The target is a STAS domain-containing protein from Planctomycetales, possibly a single domain of it: MADYKRFNVDVTEGVTVIRPVDKELSDLVLQDELHEELMRFLVDEKPQKLVINFGTVEYCTTGIINSLLSVKKRVIAADGRFKMCCLTQHVHDAFRALNLEGTVFEVFPTEADAFASFG

The starting binder is a nanobody, numbered sequentially along its chain: QVQLVESGGGLVQVGGSLRLSCVVSGSVFNILLWGWYRQAPGKRREMVADIISDGFTEYAGSVKGRFTISRDNAKKTSYLQMNNVKPEDTGVYYCRLITLGNYWGQGTQVTVSS

Folding the sequences together gives this model.
């Protein structure tokens, strides 16, 4: 599995978990690197059960939301399942304001909840 | 003030085709997603198709291969081409736009008759 600068990857019981490492994804260079690495990850690993644990991320831009949409659509197009968990308060507020939770993204309070939902 | 207006609904025979349009008025930028949803009587509103800014699409399994979503952001418009329609496609079709806000249209009725 390739090393990534913008996130850590863990695979447990067939579930792939991506954990971004940056608390503030407001820098355009960081946003572009995260997006590019996520797209490369999807091409290389083709995960069938993917969780992004957003628990480190305290600030979310529309650029990051666009990257998450890109991830979801590609996972679904490859017949995979995509979930998110652990949104911090400010990120969760942005998701609610755009009505993304439950209509676009499956969002869970914890990794354990996300894992159980595959079951 | 952002407002979505659907058009193109109506009566269509089984196996026929219909094209729905959704036009947004007002200032809109950073369009993240266009969506089409539908609601049959007594059922919850369900996603039919959506398209994101990079052109990637998603379809409900029941319409895949028969319906095509597209958009023209310069004209502030999304389209849903409905081909080979079936009785189960009957319902009120709503367009959705996600930008800096989340917006819904008022709905347009599609009725599939034999």

All structures here are predicted, and every verdict on binding is computed from them rather than measured.

Does S53→G/G101→D leave the binder binding better or worse than the starting design, our first reference? Far worse, by prediction. In the reference, S53 of CDR2 hydrogen-bonds to the target's N66, while G101 of CDR3 only grazes the target's L98. The variant cannot be placed on the target with confidence. One edit removes a hydroxyl and the other puts a charge where there was no side chain, but this step cannot tell us which is responsible.

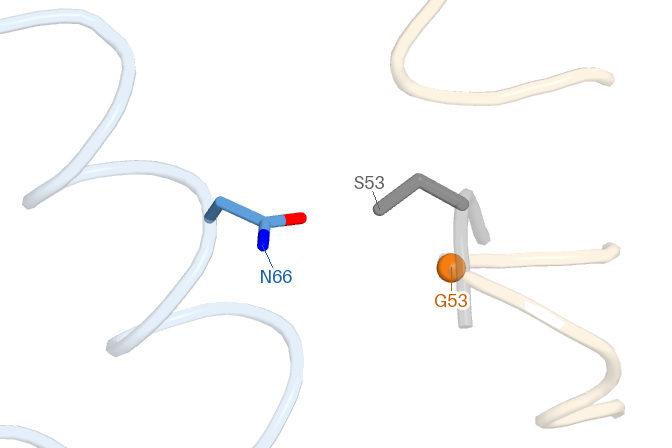
S53→G near the target's N66, with the variant laid onto the earlier pose; the old side chain is gray, the new one orange and target residues blue. Throughout, dashed lines are the polar contacts of just the one model drawn; the text counts only contacts that most of the models share.

Would R96→S be a step backward for this binder? Yes, predicted binding worsens. The binder's R96, in CDR3, hydrogen-bonds to the target's T103 and to the backbone of its N99, and with serine there the model finds no reliable pose. Arginine carries several hydrogen-bond donors on a long arm, and serine is probably too short to reach this target loop.

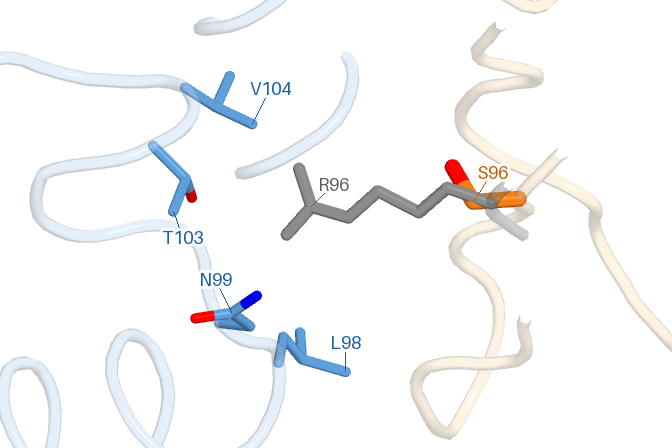
R96→S beside the target's L98, N99, T103 and V104.

What is the effect of S53→R on predicted binding? Positive. The serine's hydrogen bond to the target's N66 disappears, and the arginine only brushes that residue. Elsewhere in CDR2, F56 gains contact with the target's A77. The loop may be settling a little differently, but the contacts at position 53 do not explain the gain. This variant becomes the reference.

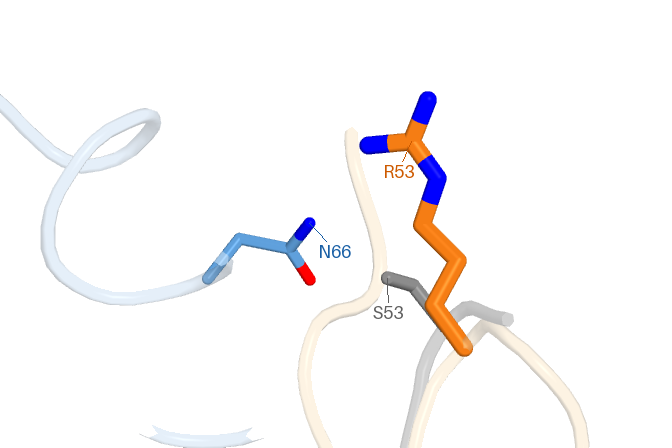
S53→R beside the target's N66.

Would you expect I52→Y/I98→A to help this binder engage the target? No, the prediction is that it hinders engagement severely. In the reference, I52 of CDR2 rests against the target's L69 and K73, and I98 of CDR3 lightly touches the target's L98, L100 and V104. No trustworthy pose emerges for the variant. Tyrosine may crowd the first site, or alanine may leave a gap at the second, and the two effects cannot be separated.

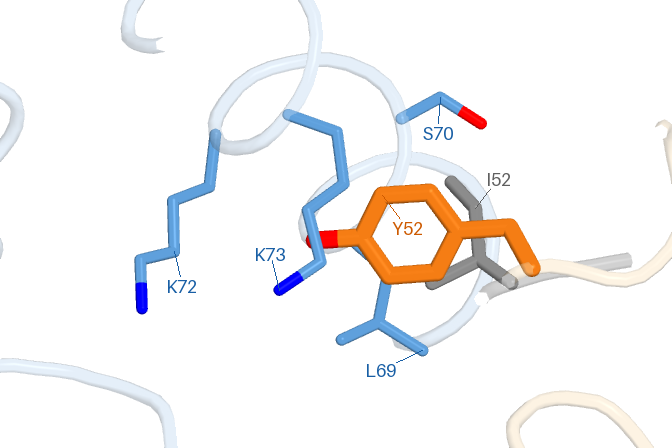
I52→Y among the target's L69, S70, K72 and K73, with the variant laid onto the earlier pose.

Will N102→D let the binder engage the target more strongly? Yes, more strongly in the model. In the reference, this CDR3 asparagine lies against the target's L98. Aspartate keeps that contact and adds both packing and a hydrogen bond with the target's N99, although the binder's R96 gives up a hydrogen bond to the backbone of the target's L98. Aspartate has nearly the same shape as asparagine but is a stronger acceptor, which plausibly suits this loop. The reference now carries R53 and D102.

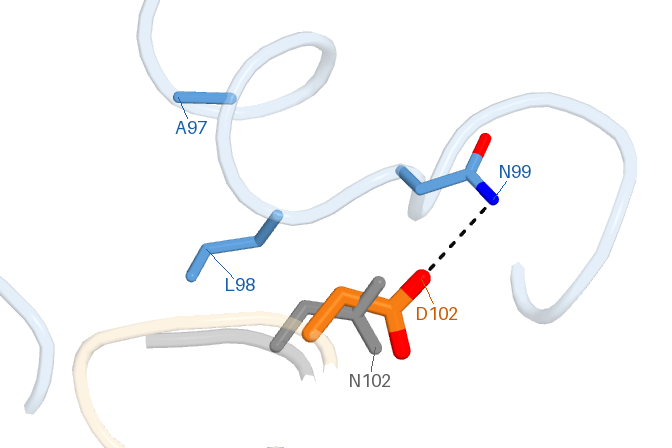
N102→D beside the target's A97, L98 and N99.

What does F56→E do to binding? It is predicted to impair it. The phenylalanine in CDR2 covers the target's K73, R74 and A77. Glutamate loses A77 but still meets K73 and R74, forming a salt bridge with R74, and it also packs against and hydrogen-bonds to the target's S70. The binder's R53 moves against the target's N66 as well. However, the binder's D54 loses its own salt bridge with R74, so the new acid may simply be competing with its neighbor for one partner.

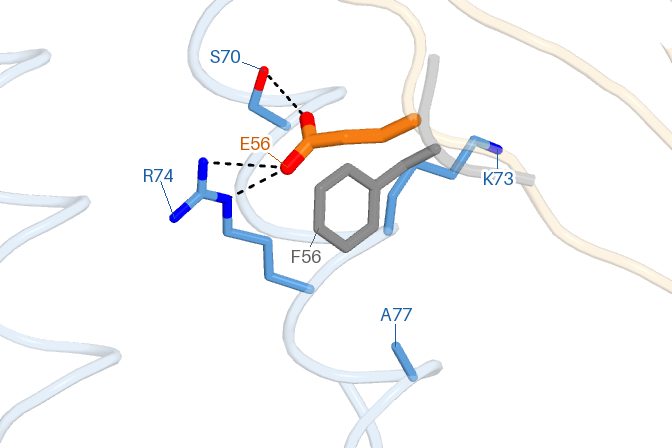
F56→E beside the target's S70, K73, R74 and A77.

Is binding better or worse than the reference after L32→N? Much worse, according to the prediction. L32, in CDR1, packs against the target's N66, whereas asparagine only skims N66 and L69. The binder's L33 and L100 gain contacts with the target's L69 and T62, respectively. Meanwhile its D54 loses the hydrogen bond to the target's S70, and its D102 loses both hydrogen bond and packing with the target's N99. Since the losses reach both other CDRs, the leucine probably helps seat the whole binder on this helix.

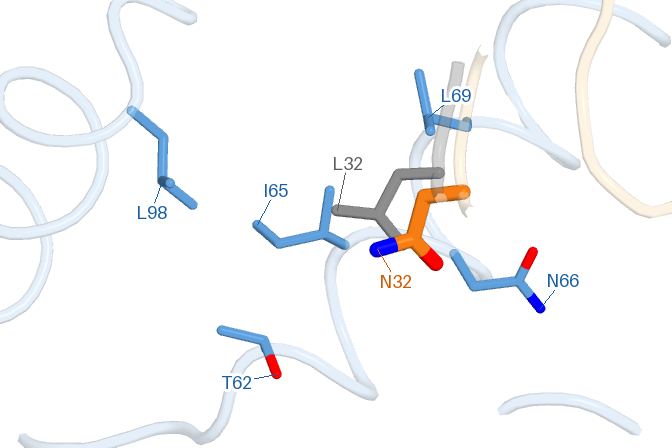
L32→N among the target's T62, I65, N66, L69 and L98.

Would F56→V set the binder back? Yes, modelled binding declines. Of the target's K73, R74 and A77, all touched by phenylalanine, valine keeps only K73. The binder's R53 gains packing against the target's N66, which evidently does not compensate. The contacts alone cannot say whether the lost coverage matters or valine's branching next to the backbone sits awkwardly here.

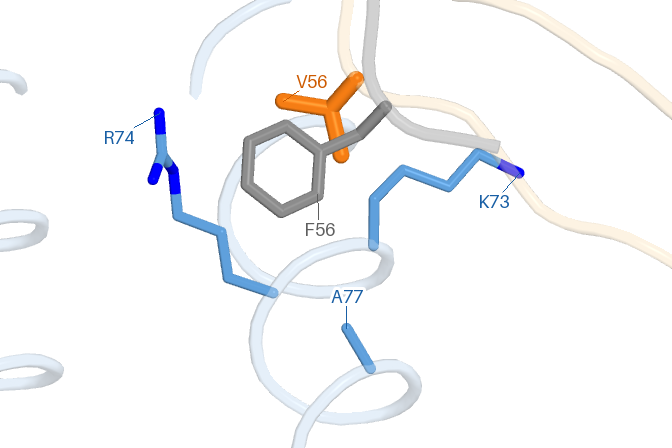
F56→V beside the target's K73, R74 and A77.

How would you sum up the effect of I52→L? Strongly negative, as computed. Isoleucine packs against the target's L69 and K73, and with leucine the binder has no dependable pose. The two side chains have the same atoms and similar hydrophobicity but branch at different carbons. This suggests that the site needs a particular shape, so even a conservative edit can be costly.

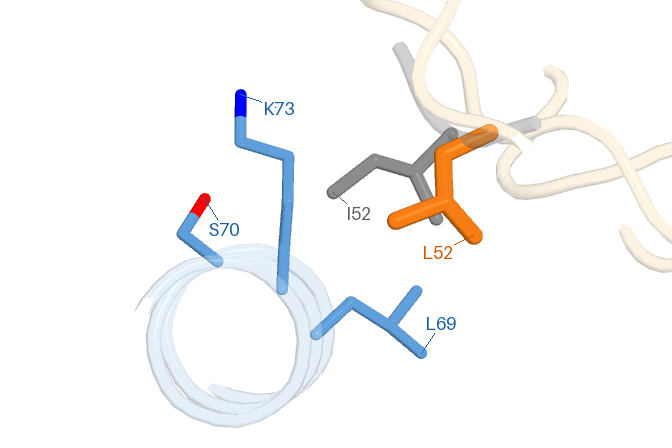
I52→L among the target's L69, S70 and K73.

Should E58→V/L100→H help the binder engage the target? No, it is expected to be a major hindrance. E58 of CDR2 forms salt bridges with the target's K72 and K73 and packs against K73 and I76, while the binder's L100, in CDR3, makes only glancing contact with the target's T62 and L98. The variant's placement is uncertain. Taking an acid away from two lysines is the likelier cause, though histidine may contribute.

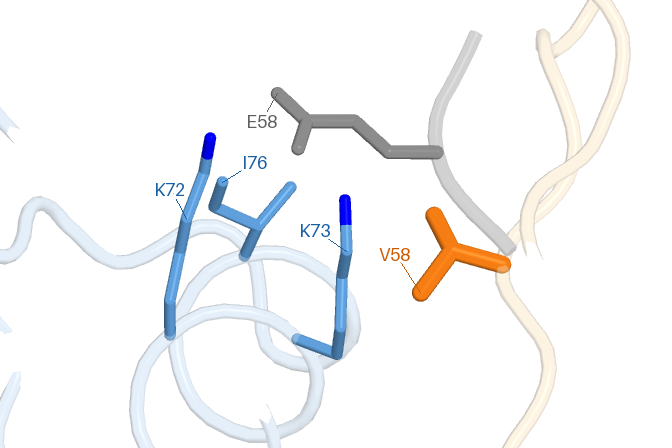
E58→V beside the target's K72, K73 and I76.

Will L33→W/F56→Y give stronger engagement? No, predicted engagement is far weaker. L33 of CDR1 just reaches the target's L69 and V104, and the binder's F56 lies over the target's K73, R74 and A77. The model cannot settle on a pose for the variant. Both edits add bulk, much more so the tryptophan, so crowding is plausible, but neither is tested alone.

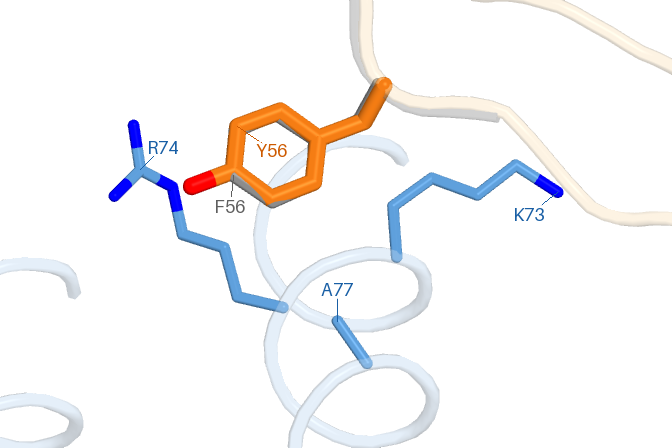
F56→Y beside the target's K73, R74 and A77.

How does D54→F affect binding? It impairs predicted binding badly. This CDR2 aspartate hydrogen-bonds to the target's S70 and forms a salt bridge with its R74, and the variant yields no convincing complex. A phenyl ring can make neither interaction and takes more room, so this polar part of the helix appears to favor a small acid.

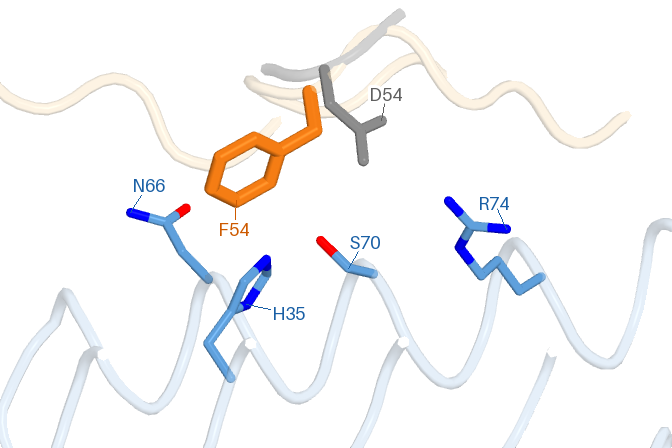
D54→F among the target's H35, N66, S70 and R74.

Does the binder fare better or worse with L100→D in CDR3? Better, the model predicts. The leucine only grazes the target's T62 and L98, and aspartate keeps just the faint contact with L98. No new bond accounts for the gain. Perhaps a largely exposed position is more comfortable with a charged side chain. D100 joins R53 and D102 in the reference.

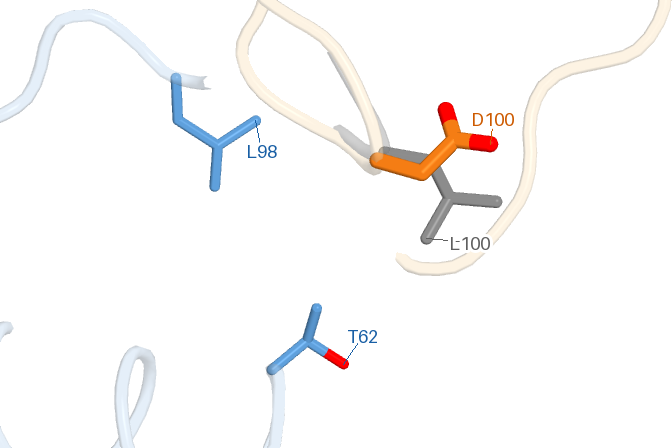
The binder's L100→D near the target's T62 and L98.

Would F56→A be a step backward? No, the prediction is more like standing still. In the current reference, phenylalanine touches the target's K73 and R74, and alanine retains only K73. The ring therefore looks dispensable here, and size alone cannot explain the setbacks with valine and glutamate. Those edits may bring problems of their own, although they were also made on an earlier reference. With no gain, F56 stays.

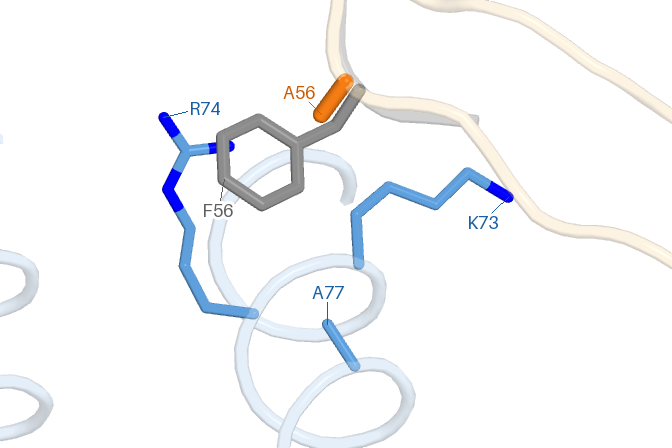
F56→A beside the target's K73, R74 and A77.

What effect does R53→S/T99→A have on computed binding? Positive. Serine restores the CDR2 hydrogen bond to the target's N66, while position 99 of CDR3 barely meets the target's L98 as either threonine or alanine. CDR1 also gains contacts, N30 with the target's T62 and L32 with its I65 and L69. Arginine beat serine earlier, so the gain could come from A99, from the changed surroundings or from the pair together. Both edits enter the reference.

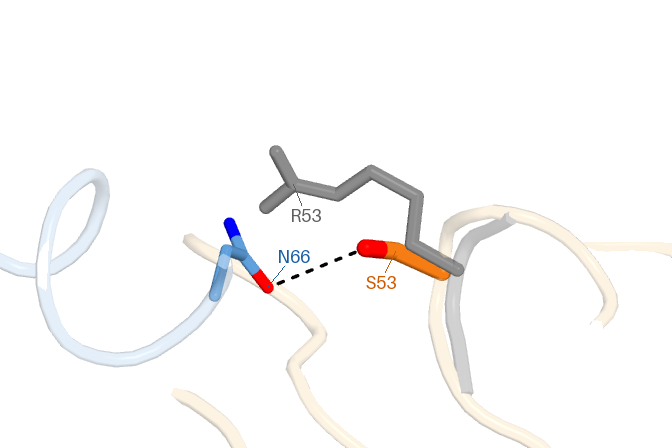
R53→S beside the target's N66.

Would you expect L32→Y/R96→L to help engagement? No, it should hinder it greatly, going by the model, and the binder adopts a different pose. In the reference, L32 of CDR1 spans the target's T62, I65, N66 and L69, whereas tyrosine meets L69 and V104. In CDR3, R96's hydrogen bonds to the target's N99 backbone and T103 give way to leucine packing against the target's I76. Both positions also suffered when edited singly, so either edit could be behind the move.

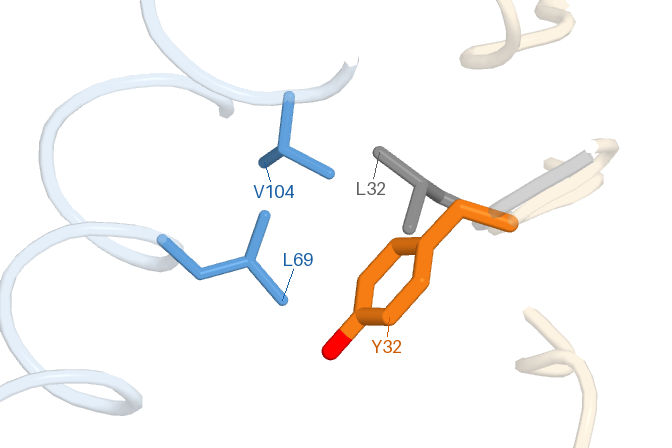
L32→Y beside the target's L69 and V104, with the old binder laid onto the new pose.

Will D102→K make the binder engage more strongly? No, much less strongly in the prediction. The CDR3 aspartate packs against the target's L98 and N99 and hydrogen-bonds to N99, and with lysine no credible pose is found. Lysine is longer, oppositely charged and unable to accept a hydrogen bond. The ranking of aspartate, then asparagine, then lysine suggests that this site suits a short acceptor.

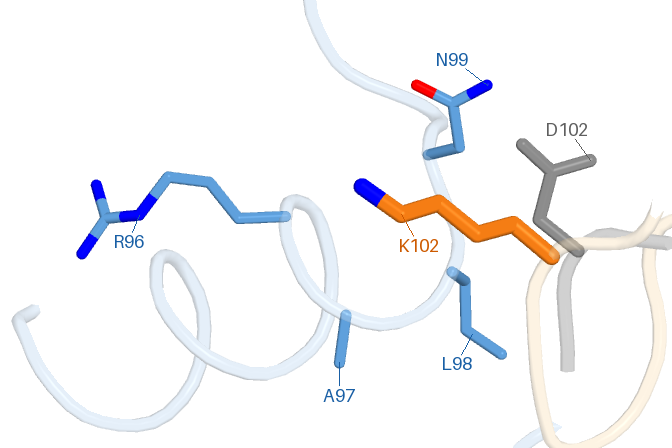
D102→K beside the target's R96, A97, L98 and N99.

The best design overall is the reference reached with R53→S/T99→A: QVQLVESGGGLVQVGGSLRLSCVVSGSVFNILLWGWYRQAPGKRREMVADIISDGFTEYAGSVKGRFTISRDNAKKTSYLQMNNVKPEDTGVYYCRLIADGDYWGQGTQVTVSS

With position 53 back to serine, it differs from the start by T99→A/L100→D/N102→D, all in CDR3. Its predicted binding is far better than the starting design's, and its interface is modelled with confidence.

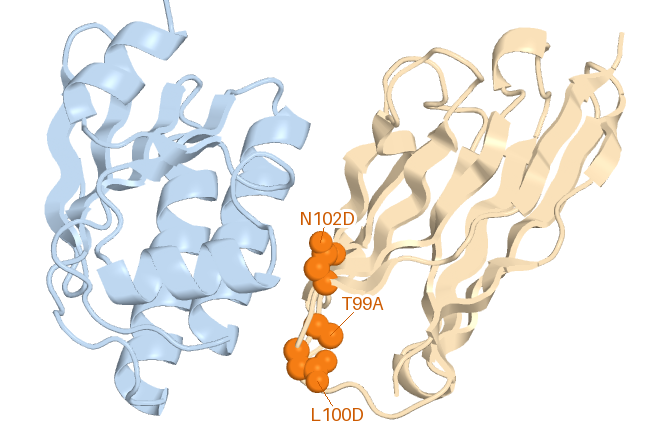
The whole final complex, with the target in pale blue, the binder in pale orange and the side chains that differ from the start as orange spheres.

For this target, the predictions favor a binder that answers the basic face of the helix with acids. The binder's D50 pairs with the target's K73, its D54 with S70 and R74, and its E58 with K72 and K73, although only D54 is tested alone and D50 is never edited. Beside them, the models favor closely fitted aliphatic side chains: leucine at binder position 32 against the target's T62, I65, N66 and L69, and isoleucine at 52 against its L69, S70 and K73. At the target's loop, they favor a long donor, arginine, at binder position 96 for the N99 backbone and T103, and a short acid at 102 for N99.

The binder's other positions seem to allow more choice. Aspartate is favored over leucine at 100, serine and arginine each appear in improved designs at 53, and alanine does about as well as phenylalanine at 56. The predictions argue against glutamate or valine at 56, asparagine at 32, even a change to leucine at 52, an aromatic ring in place of D54, a short side chain in place of R96, and lysine at 102.